Refining a minibinder against a putative gamma-glutamylcyclotransferase

The target was a putative gamma-glutamylcyclotransferase from Actinomycetes.

The target sequence: MSSSTSNLAATESGFSGRLGVLSSPPEPLFTYGTLMFPEVLQALLGRVPVSVEASVEGWRAVAIPDVSYPALVPGPGVARGRVLLDLRREDWPILDAYENTIYDLRPLDVTPTEHRAVAYVCPTSDGLTDVDWDRERFAAEELADFAPRCARWRELAFP

The starting binder, 65 residues long: MKVRALLEDEDGEQYSRDYEVETMDEVFDRLEEEFGDISGLPEMLMVNNEDGSITVYRNKIFIQN

Modelled complex:
């Protein structure tokens, strides 16, 4: 009898690990940091997915000590970002490897409400700053060097 | 199992090493033999699973602060 297999949790999406939370088809991804930028998306995926502006109440994108990218943590206010709408199944392993393993991938209630999305969140603010991440400074001062390093990473991680 | 380590040299240049091993402990043993103290290395280890998925291990230094 195969009764033991009937008790196992199965991923509905056919993905494994953290990506197992995704539906079939996968939810769109809410981005609030470096993945908002076309240059980074082009470097990682070889294309720029369709996106729309969005926000999520009860979350903040905060600066992390000694790195140029943010974390999304619970907190008062609204985190602004973009929802990536047309990610393909093959994009997800790349994005998941790019994202830090300490993050949870969770559904969020994004505005506008017609976009049920997931996001990579840090479940605690321990070890993070209480300073909002400055996306405009990143775009002006860091992005030009950051995006080529993403492209190199992409070549090494997924040749 | 196949494991790819993503590394940086002293000049910050990114490179990789590939291992075919039985366990993750073997990967850490080989890295330690080559580099010595690996507490800050590698930035990332990527395990290519048989089902096509990837398991990722990252250095968690900034979490410890």
């Amino acid at each position: 009898m195969s009764s033991s297999t009937s008790n196992l949790a199965a991923t509905e999406s056919g993905f494994s690990g953290r990506l197992g939370v995704l539906s079939s088809p996968p939810e769109p991804l809410f981005t609030y940091g470096t993945l908002m930028f076309p240059e980074v998306l082009q470097a990682l995926l070889g294309r720029v997915p369709v996106s729309v502006e969005a926000s999520v109440e009860g979350w903040r994108a905060v600066a992390i000590p000694d790195v140029s990218y943010p974390a999304l943590v619970p907190g008062p206010g609204v985190a602004r970002g973009r929802v990536l709408l047309d990610l393909r199944r093959e994009d997800w392993p790349i994005l998941d490897a790019y994202e830090n393993t300490i993050y949870d991938l969770r559904p969020l209630d994004v505005t506008p409400t017609e976009h049920r999305a997931v996001a990579y969140v840090c479940p605690t603010s321990d070890g993070l700053t209480d300073v909002d991440w400055d996306r405009e400074r990143f775009a002006a001062e860091e992005l030009a060097d950051f995006a080529p390093r993403c492209a190199r990473w992409r070549e090494l991680a997924f040749p | 199992m196949k494991v790819r380590a993503l590394l940086e040299d002293e000049d910050g240049e990114q490179y990789s090493r590939d291992y075919e091993v039985e366990t993750m402990d073997e990967v850490f043993d080989r890295l330690e033999e080559e580099f010595g103290d690996i507490s800050g290395l590698p930035e990332m280890l990527m395990v290519n699973n048989e089902d096509g998925s990837i398991t990722v291990y990252r250095n968690k230094i900034f979490i410890q602060n």

Every structure and outcome here was computed, and none was measured at the bench.

We began with Leu6→Phe/Met46→Asp in the binder. Leu6, on the first strand, lay against the target's Trp153, Leu156 and Ala157, and Met46, on the third, against Ala157 and Phe158. The predicted verdict on binding: much worsened. No reliable pose emerged. The ring may have crowded the target's helix, or the charge may have suited a hydrophobic patch poorly.

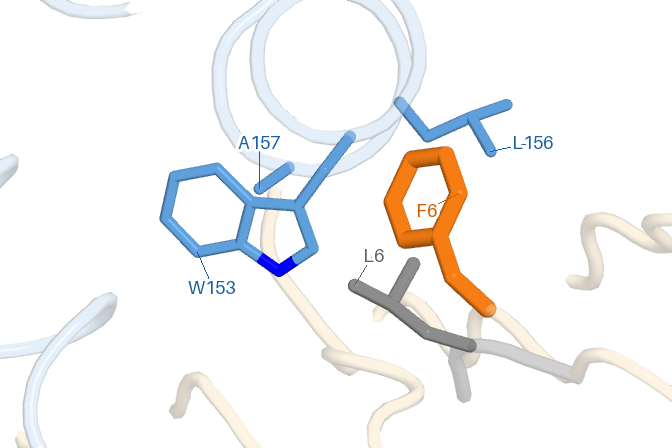
Leu6→Phe laid onto the earlier pose, with the old side chain gray, the new one orange, and target Trp153, Leu156 and Ala157 blue. The close-ups each come from a single predicted structure, whose polar contacts are dashed; the text follows the consensus of the predictions, so the two can differ.

Next came Ile63→Gln, at a loop position with no lasting target contact. With this swap, the complex was predicted to be about as stable as before. Glutamine found no partner either, and we kept the starting design.

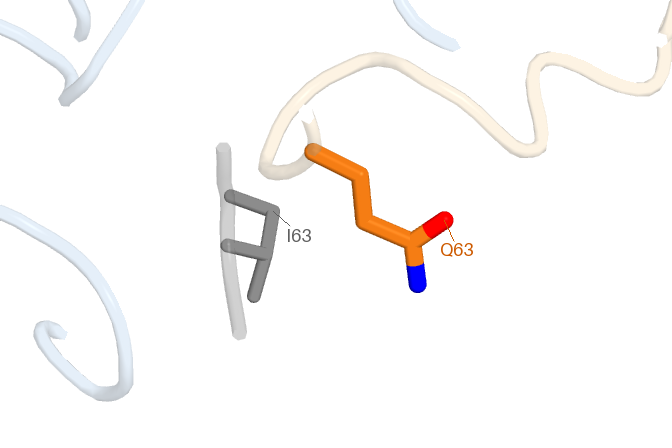
Ile63→Gln, with no target residue near enough to draw.

Met46→Arg changed only the methionine resting on the target's Ala157 and Phe158. Once it was introduced, the modelled interaction weakened. The binder had no dependable placement, which suggested that this nonpolar patch accommodates charge badly.

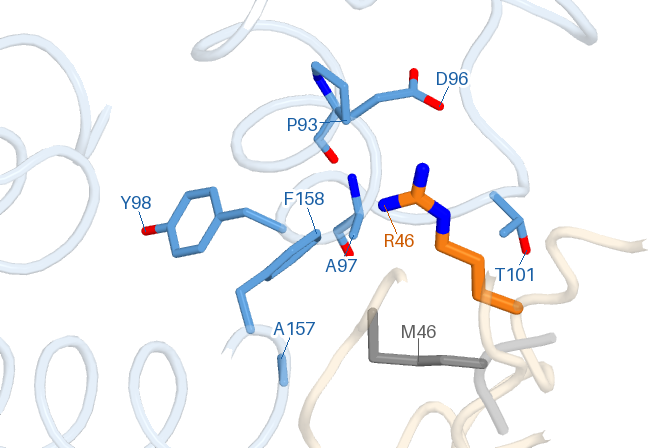
Met46→Arg laid onto the earlier pose, near target residues including Ala97, Ala157 and Phe158.

In Gln14→Met/Ile63→Gln/Asn65→Gln, only the old Gln14, on the second strand, had a steady partner: it leaned on the target's Arg152 and made a backbone hydrogen bond with it. For predicted binding, the combination was beneficial, and it became the running best. Met14 kept that bond and spread across Arg149, Arg152 and Trp153, while the loop positions stayed free. A flexible nonpolar chain plausibly suits a tryptophan flanked by arginine stems, though this swap was not isolated.

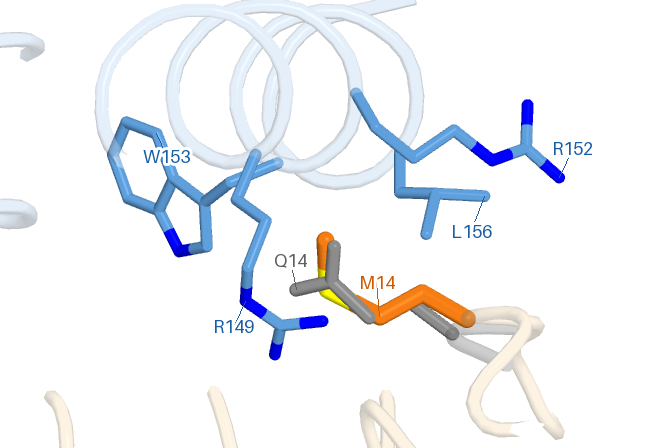
Gln14→Met beside target Arg149, Arg152, Trp153 and Leu156.

Asn48→Phe replaced a third-strand residue that made no regular contact. Here is what it did: it raised predicted affinity, and we carried it forward. The ring only grazed the target's Ala157, but the pose moved, and the binder's Arg4 switched its hydrogen bond from the backbone of Leu156 to that of Ala157. The benefit may have come from this reseating.

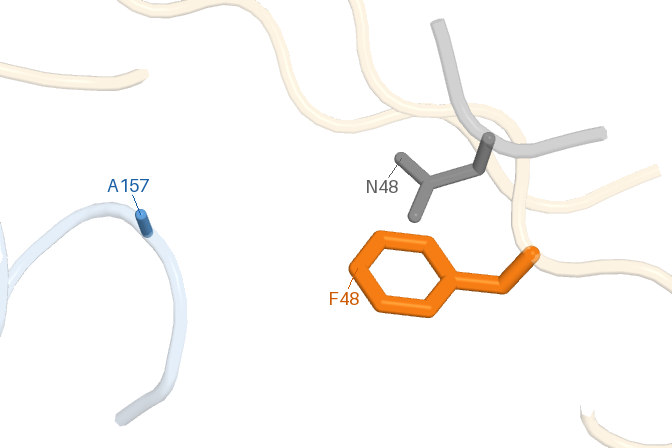
Asn48→Phe beside target Ala157.

Met46→Trp put a large ring where methionine met the target's Ala157 and Phe158. Relative to the running best, it was likely detrimental to binding. Tryptophan reached Trp153 and hydrogen-bonded to Ala97's backbone, but the binder shifted. Its Gly12 and Met14 lost backbone bonds to the target's Arg149 and Arg152, and its Met44 left Trp153. The bulk seemed to cost more than it gained.

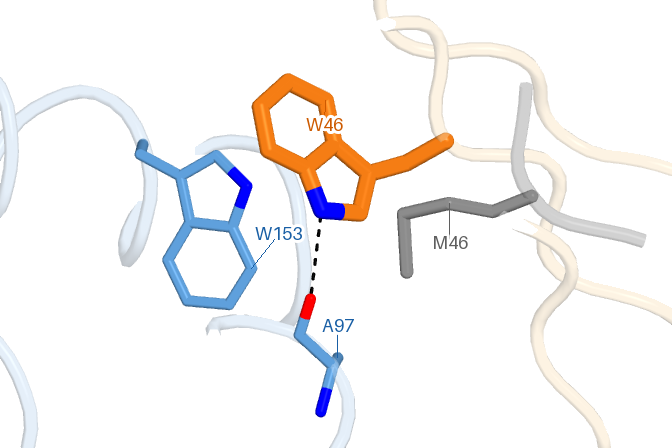
Met46→Trp with target Ala97 and Trp153, the old binder laid onto the new pose.

Arg4→Val/Leu6→Trp altered the first strand, where Arg4 bonded to the target's Ala157 backbone and touched Pro159, and Leu6 covered Leu156 and Ala157. The computed verdict: binding worsened greatly. The variant found no convincing pose. Valine cannot make arginine's side-chain hydrogen bond, and tryptophan may have been too large; either could have been responsible.

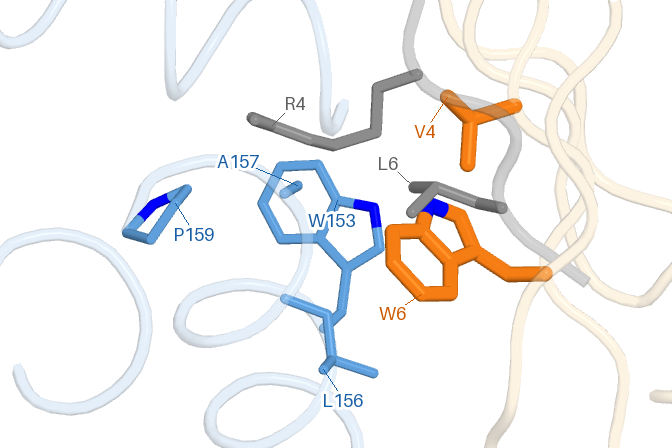
Arg4→Val/Leu6→Trp near target Trp153, Leu156, Ala157 and Pro159.

On the fourth strand we tried Val56→Ile/Arg58→Lys. Val56 just brushed the target's Ala97. Arg58 bonded to the backbone of Asp96, Ala97 and Glu99, but sat near the like charge of the target's Arg18. With both swaps, the complex was expected to be more stable, giving a new running best. Ile56 nestled against Ala97 and Thr101, while Lys58 kept the Glu99 bond without that close approach to Arg18. Fuller packing, less repulsion or both may have helped.

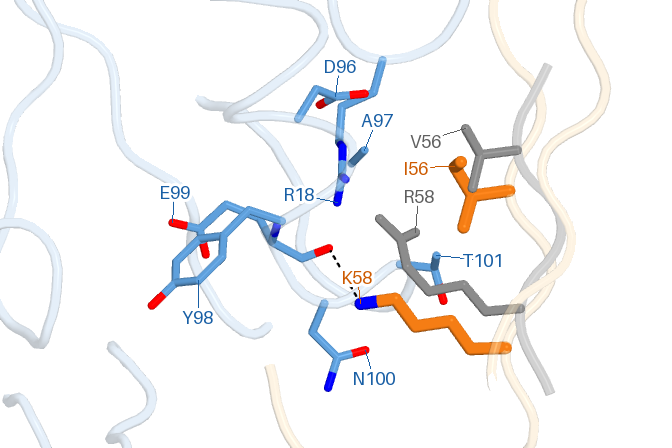
Val56→Ile/Arg58→Lys near target residues including Arg18, Ala97, Glu99 and Thr101.

Then came Tyr15→Trp/Met44→Tyr/Asp51→Ser. Tyr15 skimmed the target's Leu156, Met44 rested on Trp153, and Asp51 sat in a loop without a partner. With these in place, the predicted interaction weakened sharply. The new rings kept the same neighbours, but the pose shifted and the binder's Ile56 lost Thr101. Those small changes did not explain so large a drop.

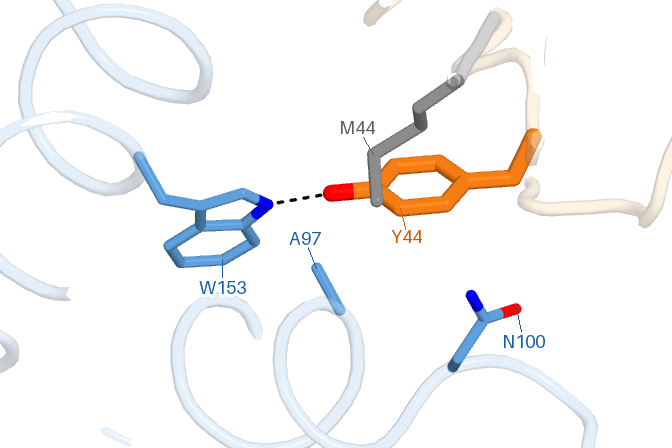
Met44→Tyr near target Ala97, Asn100 and Trp153.

Ser16→Trp/Met44→Val/Asp51→Leu revisited Met44, on the target's Trp153, and the unpartnered Asp51, and also replaced a serine lying against Leu156. For modelled binding, this was strongly detrimental. No trustworthy pose remained. Tryptophan may not have fitted the serine's space, and valine may have fallen short of Trp153.

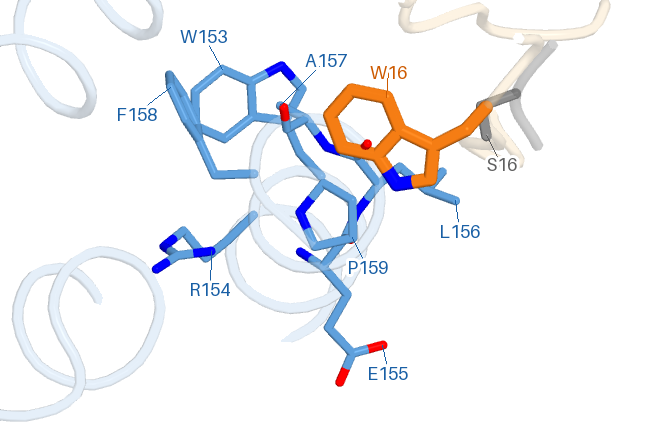
Ser16→Trp laid onto the earlier pose, beside target residues Trp153 through Pro159.

Asp51→Ala/Gln64→Glu/Gln65→Asn changed only loop residues. Asp51 was free, Gln64 lightly touched the target's Tyr69 and Phe146, and Gln65 grazed Tyr69, Tyr98 and Glu99. Together they lowered predicted affinity a great deal. The pose moved, Glu64 only brushed Gly127, Asn65 had no steady partner, and the binder's Met44 came off Trp153. Charge may have been unwelcome near the aromatic rings, although losing Asp51 was another suspect.

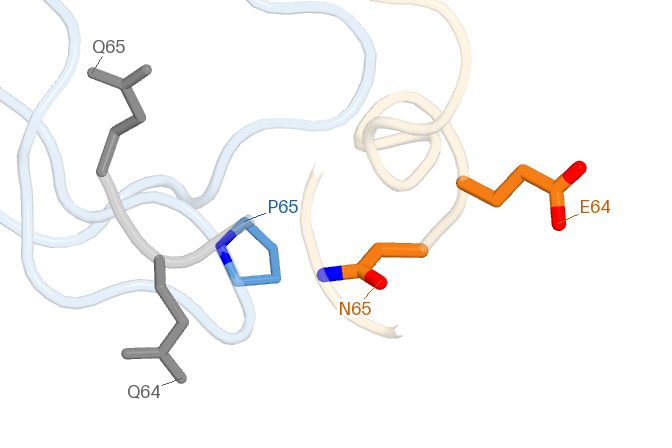
Gln64→Glu/Gln65→Asn with target Pro65, the old binder laid onto the new pose.

In Glu13→Arg/Met14→Gln/Phe48→Leu, Met14 had covered the target's Arg149, Arg152 and Trp153, while the other two had no steady contact. This variant was likely far poorer at binding than the running best. Gln14 scarcely reached Trp153, and in the shifted pose the binder's Arg4 and Leu6 both lost Ala157. That fitted a preference for methionine at 14, though an added arginine near the target's own could also have hurt.

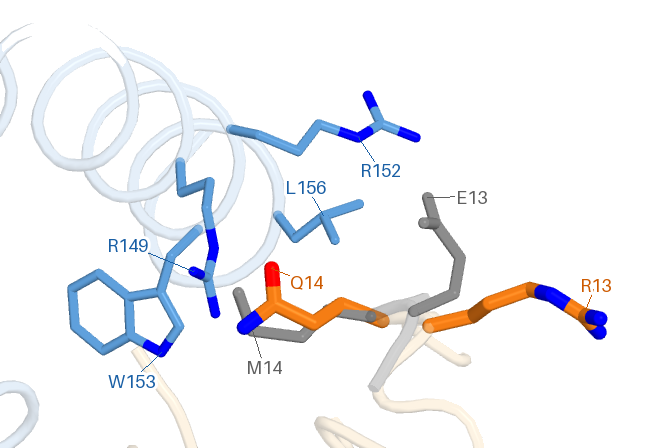
Glu13→Arg/Met14→Gln near target Arg149, Arg152, Trp153 and Leu156, the old binder laid onto the new pose.

We moved to Ser16→Ala/Leu45→Phe/Ile61→Lys/Gln64→Ile. Ser16 lay on the target's Leu156, Gln64 skimmed Tyr69 and Phe146, and Leu45 and Ile61 had no regular partners. The predicted verdict: binding improved, and this became the running best. Ala16 stayed on Leu156, and Ile64 settled among Tyr98, Arg149, Cys150 and Trp153. The binder's Gln65 also gained hydrogen bonds to Thr34 and Glu99. Filling that largely hydrophobic pocket probably anchored the tail, although the four swaps were not separated.

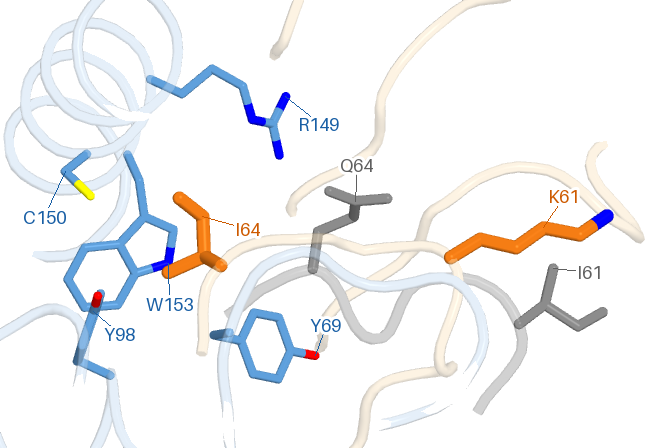
Ile61→Lys/Gln64→Ile near target Tyr69, Tyr98, Arg149, Cys150 and Trp153.

Leu6→Tyr/Asp51→Pro/Ile56→Val/Lys60→Gln followed. Leu6 met the target's Leu156 and Ala157, Ile56 met Ala97 and Thr101, Lys60 brushed the region around Val67, and Asp51 was free. With these swaps, the complex was predicted to be far less stable. Its pose could not be assigned with confidence. Every aromatic tried at position 6 had now accompanied a large loss, but so had every replacement of Asp51, always alongside other swaps.

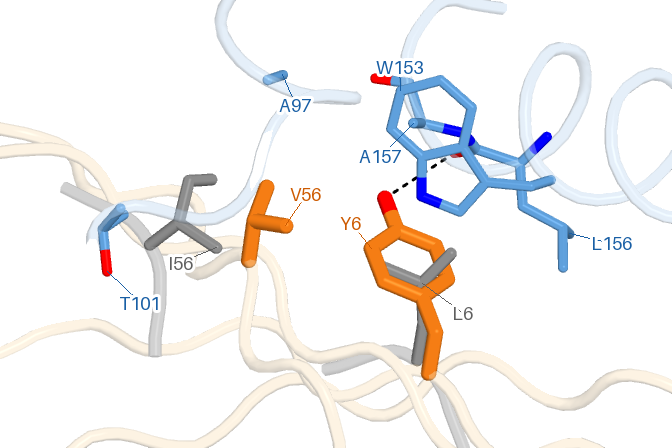
Leu6→Tyr/Ile56→Val laid onto the earlier pose, near target Ala97, Thr101, Trp153, Leu156 and Ala157.

Glu43→Leu changed a third-strand residue with no steady hold on the target. Once it was introduced, the modelled interaction strengthened, and we kept it. Leucine made no lasting contact either. The binder's Lys58 gained bonds to the backbone of the target's Ala97 and Tyr98, while its Gln65 lost one with Asn100. The effect was presumably indirect, perhaps a steadier strand.

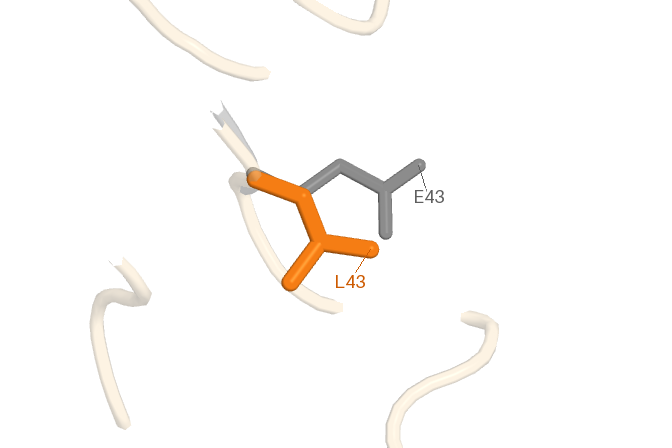
Glu43→Leu, with no target residue within drawing range.

In Leu6→Ile/Glu20→Asp/Phe62→Trp, Leu6 had rested on the target's Leu156 and Ala157, Phe62 on Trp153, and Glu20 on nothing steadily. For predicted binding, the set was beneficial, and it became the running best. Ile6 added Trp153 to its partners, Trp62 kept Trp153 and gained a backbone hydrogen bond to Tyr69, and the binder's Ile64 reached Phe146. Closer packing around Trp153 was a plausible reason, with no single swap proven responsible.

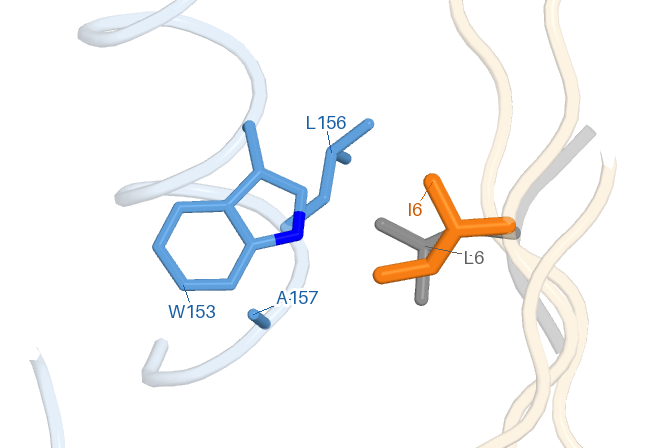
Leu6→Ile against target Trp153, Leu156 and Ala157.

Gln63→Lys replaced a loop residue that by now hydrogen-bonded to the backbone of the target's Asp66. It left predicted affinity essentially unchanged, and we stayed with glutamine. Lysine made the same bond, suggesting that either donor would serve, although the binder's Trp62 lost its bond to Tyr69 and its Ile64 lost Phe146.

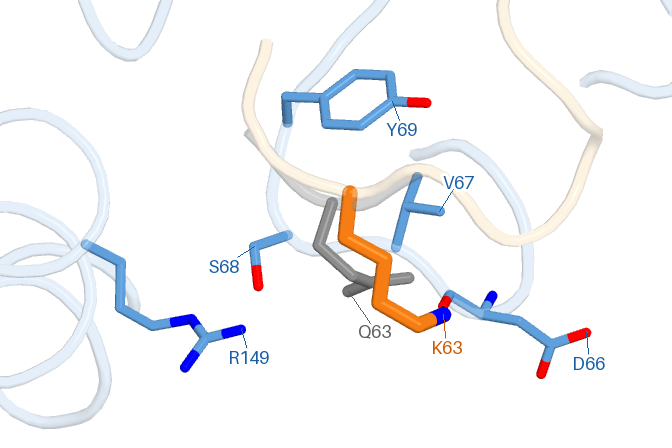
Gln63→Lys near target Asp66, Val67, Ser68, Tyr69 and Arg149.

Met14→Trp/Met46→Ile/Ile64→Leu exchanged three hydrophobic residues. Met14 covered the target's Arg152, Trp153 and Leu156, Met46 covered Ala157 and Phe158, and Ile64 filled the pocket by Tyr98. Relative to the running best, this was likely detrimental to binding. Trp14 lost the backbone bond to Arg152, Ile46 lost Phe158, and Leu64 lost Tyr98. Shape apparently mattered as well as nonpolar character.

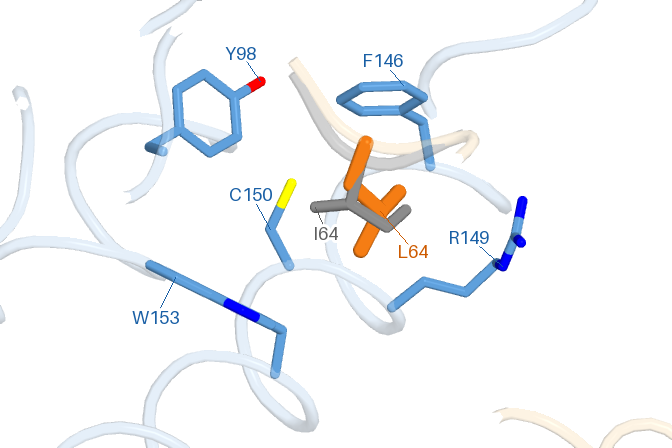
Ile64→Leu among target Tyr98, Phe146, Arg149, Cys150 and Trp153.

Gly52→Ala added a methyl group on the fourth strand, where glycine grazed the target's Asn7 and Leu8. The predicted verdict on binding: about steady. Alanine made no lasting contact, so little seemed to depend on that light touch, and we kept glycine.

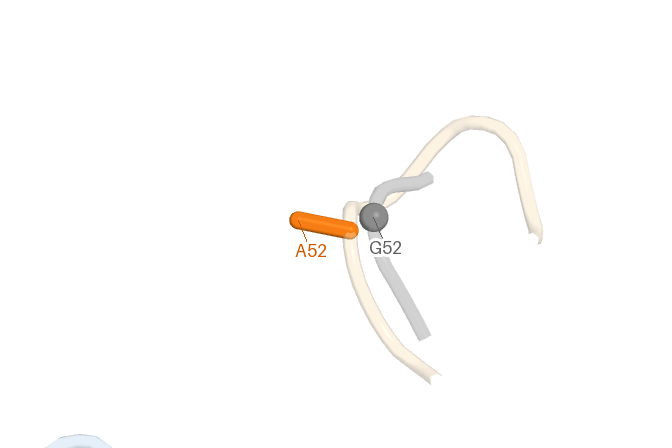
Gly52→Ala, with no target residue close enough to show.

The best design overall was the one reached with Leu6→Ile/Glu20→Asp/Phe62→Trp. It was predicted to bind far better than the start, with a confidently modelled interface.

Its sequence: MKVRAILEDEDGEMYARDYDVETMDEVFDRLEEEFGDISGLPLMFMVFNEDGSITIYKNKKWQIQ

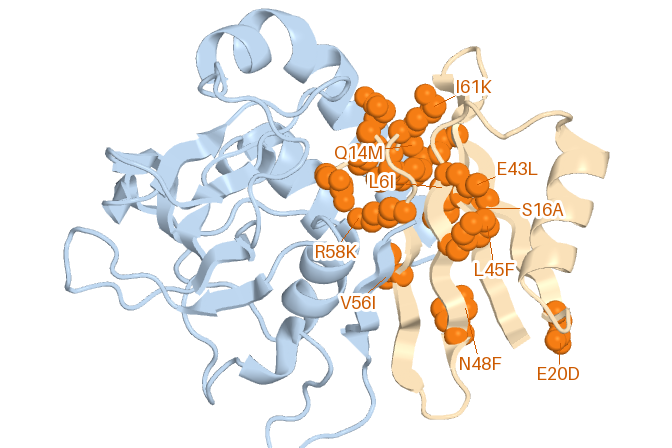
The final complex, with the target pale blue, the binder pale orange, and side chains that differ from the start as orange spheres.

So what did this target want? The predictions favored nonpolar cover for its helix from Arg149 to Ala157 and for neighbouring Phe158. On the binder, that meant isoleucine at 6, flexible methionines at 14, 44 and 46, a small residue at 16, tryptophan at 62, and isoleucine at 64 in the pocket between Tyr98 and Trp153. Another isoleucine, at 56, covered the target's Ala97 and Thr101.

Around that core, the predictions favored polar side chains able to reach the target's backbone: Arg4 to Ala157, Lys58 to Ala97 through Glu99, Gln63 to Asp66, and Gln65 to Asn100. In the final model, the binder's Glu8 also formed a salt bridge with Arg149, and its fourth strand paired with the target's N-terminal strand. Phe48 and Leu43 improved the predictions with little or no direct contact.

The clearest things to avoid were charge or a bulky ring at binder position 46, where arginine and tryptophan each lowered predicted binding alone. Aromatics at 6, tryptophan at 14 or 16, glutamate at 64, and replacements of Arg4, Met44 or Asp51 also fared poorly, but only in combinations, so those warnings are more tentative.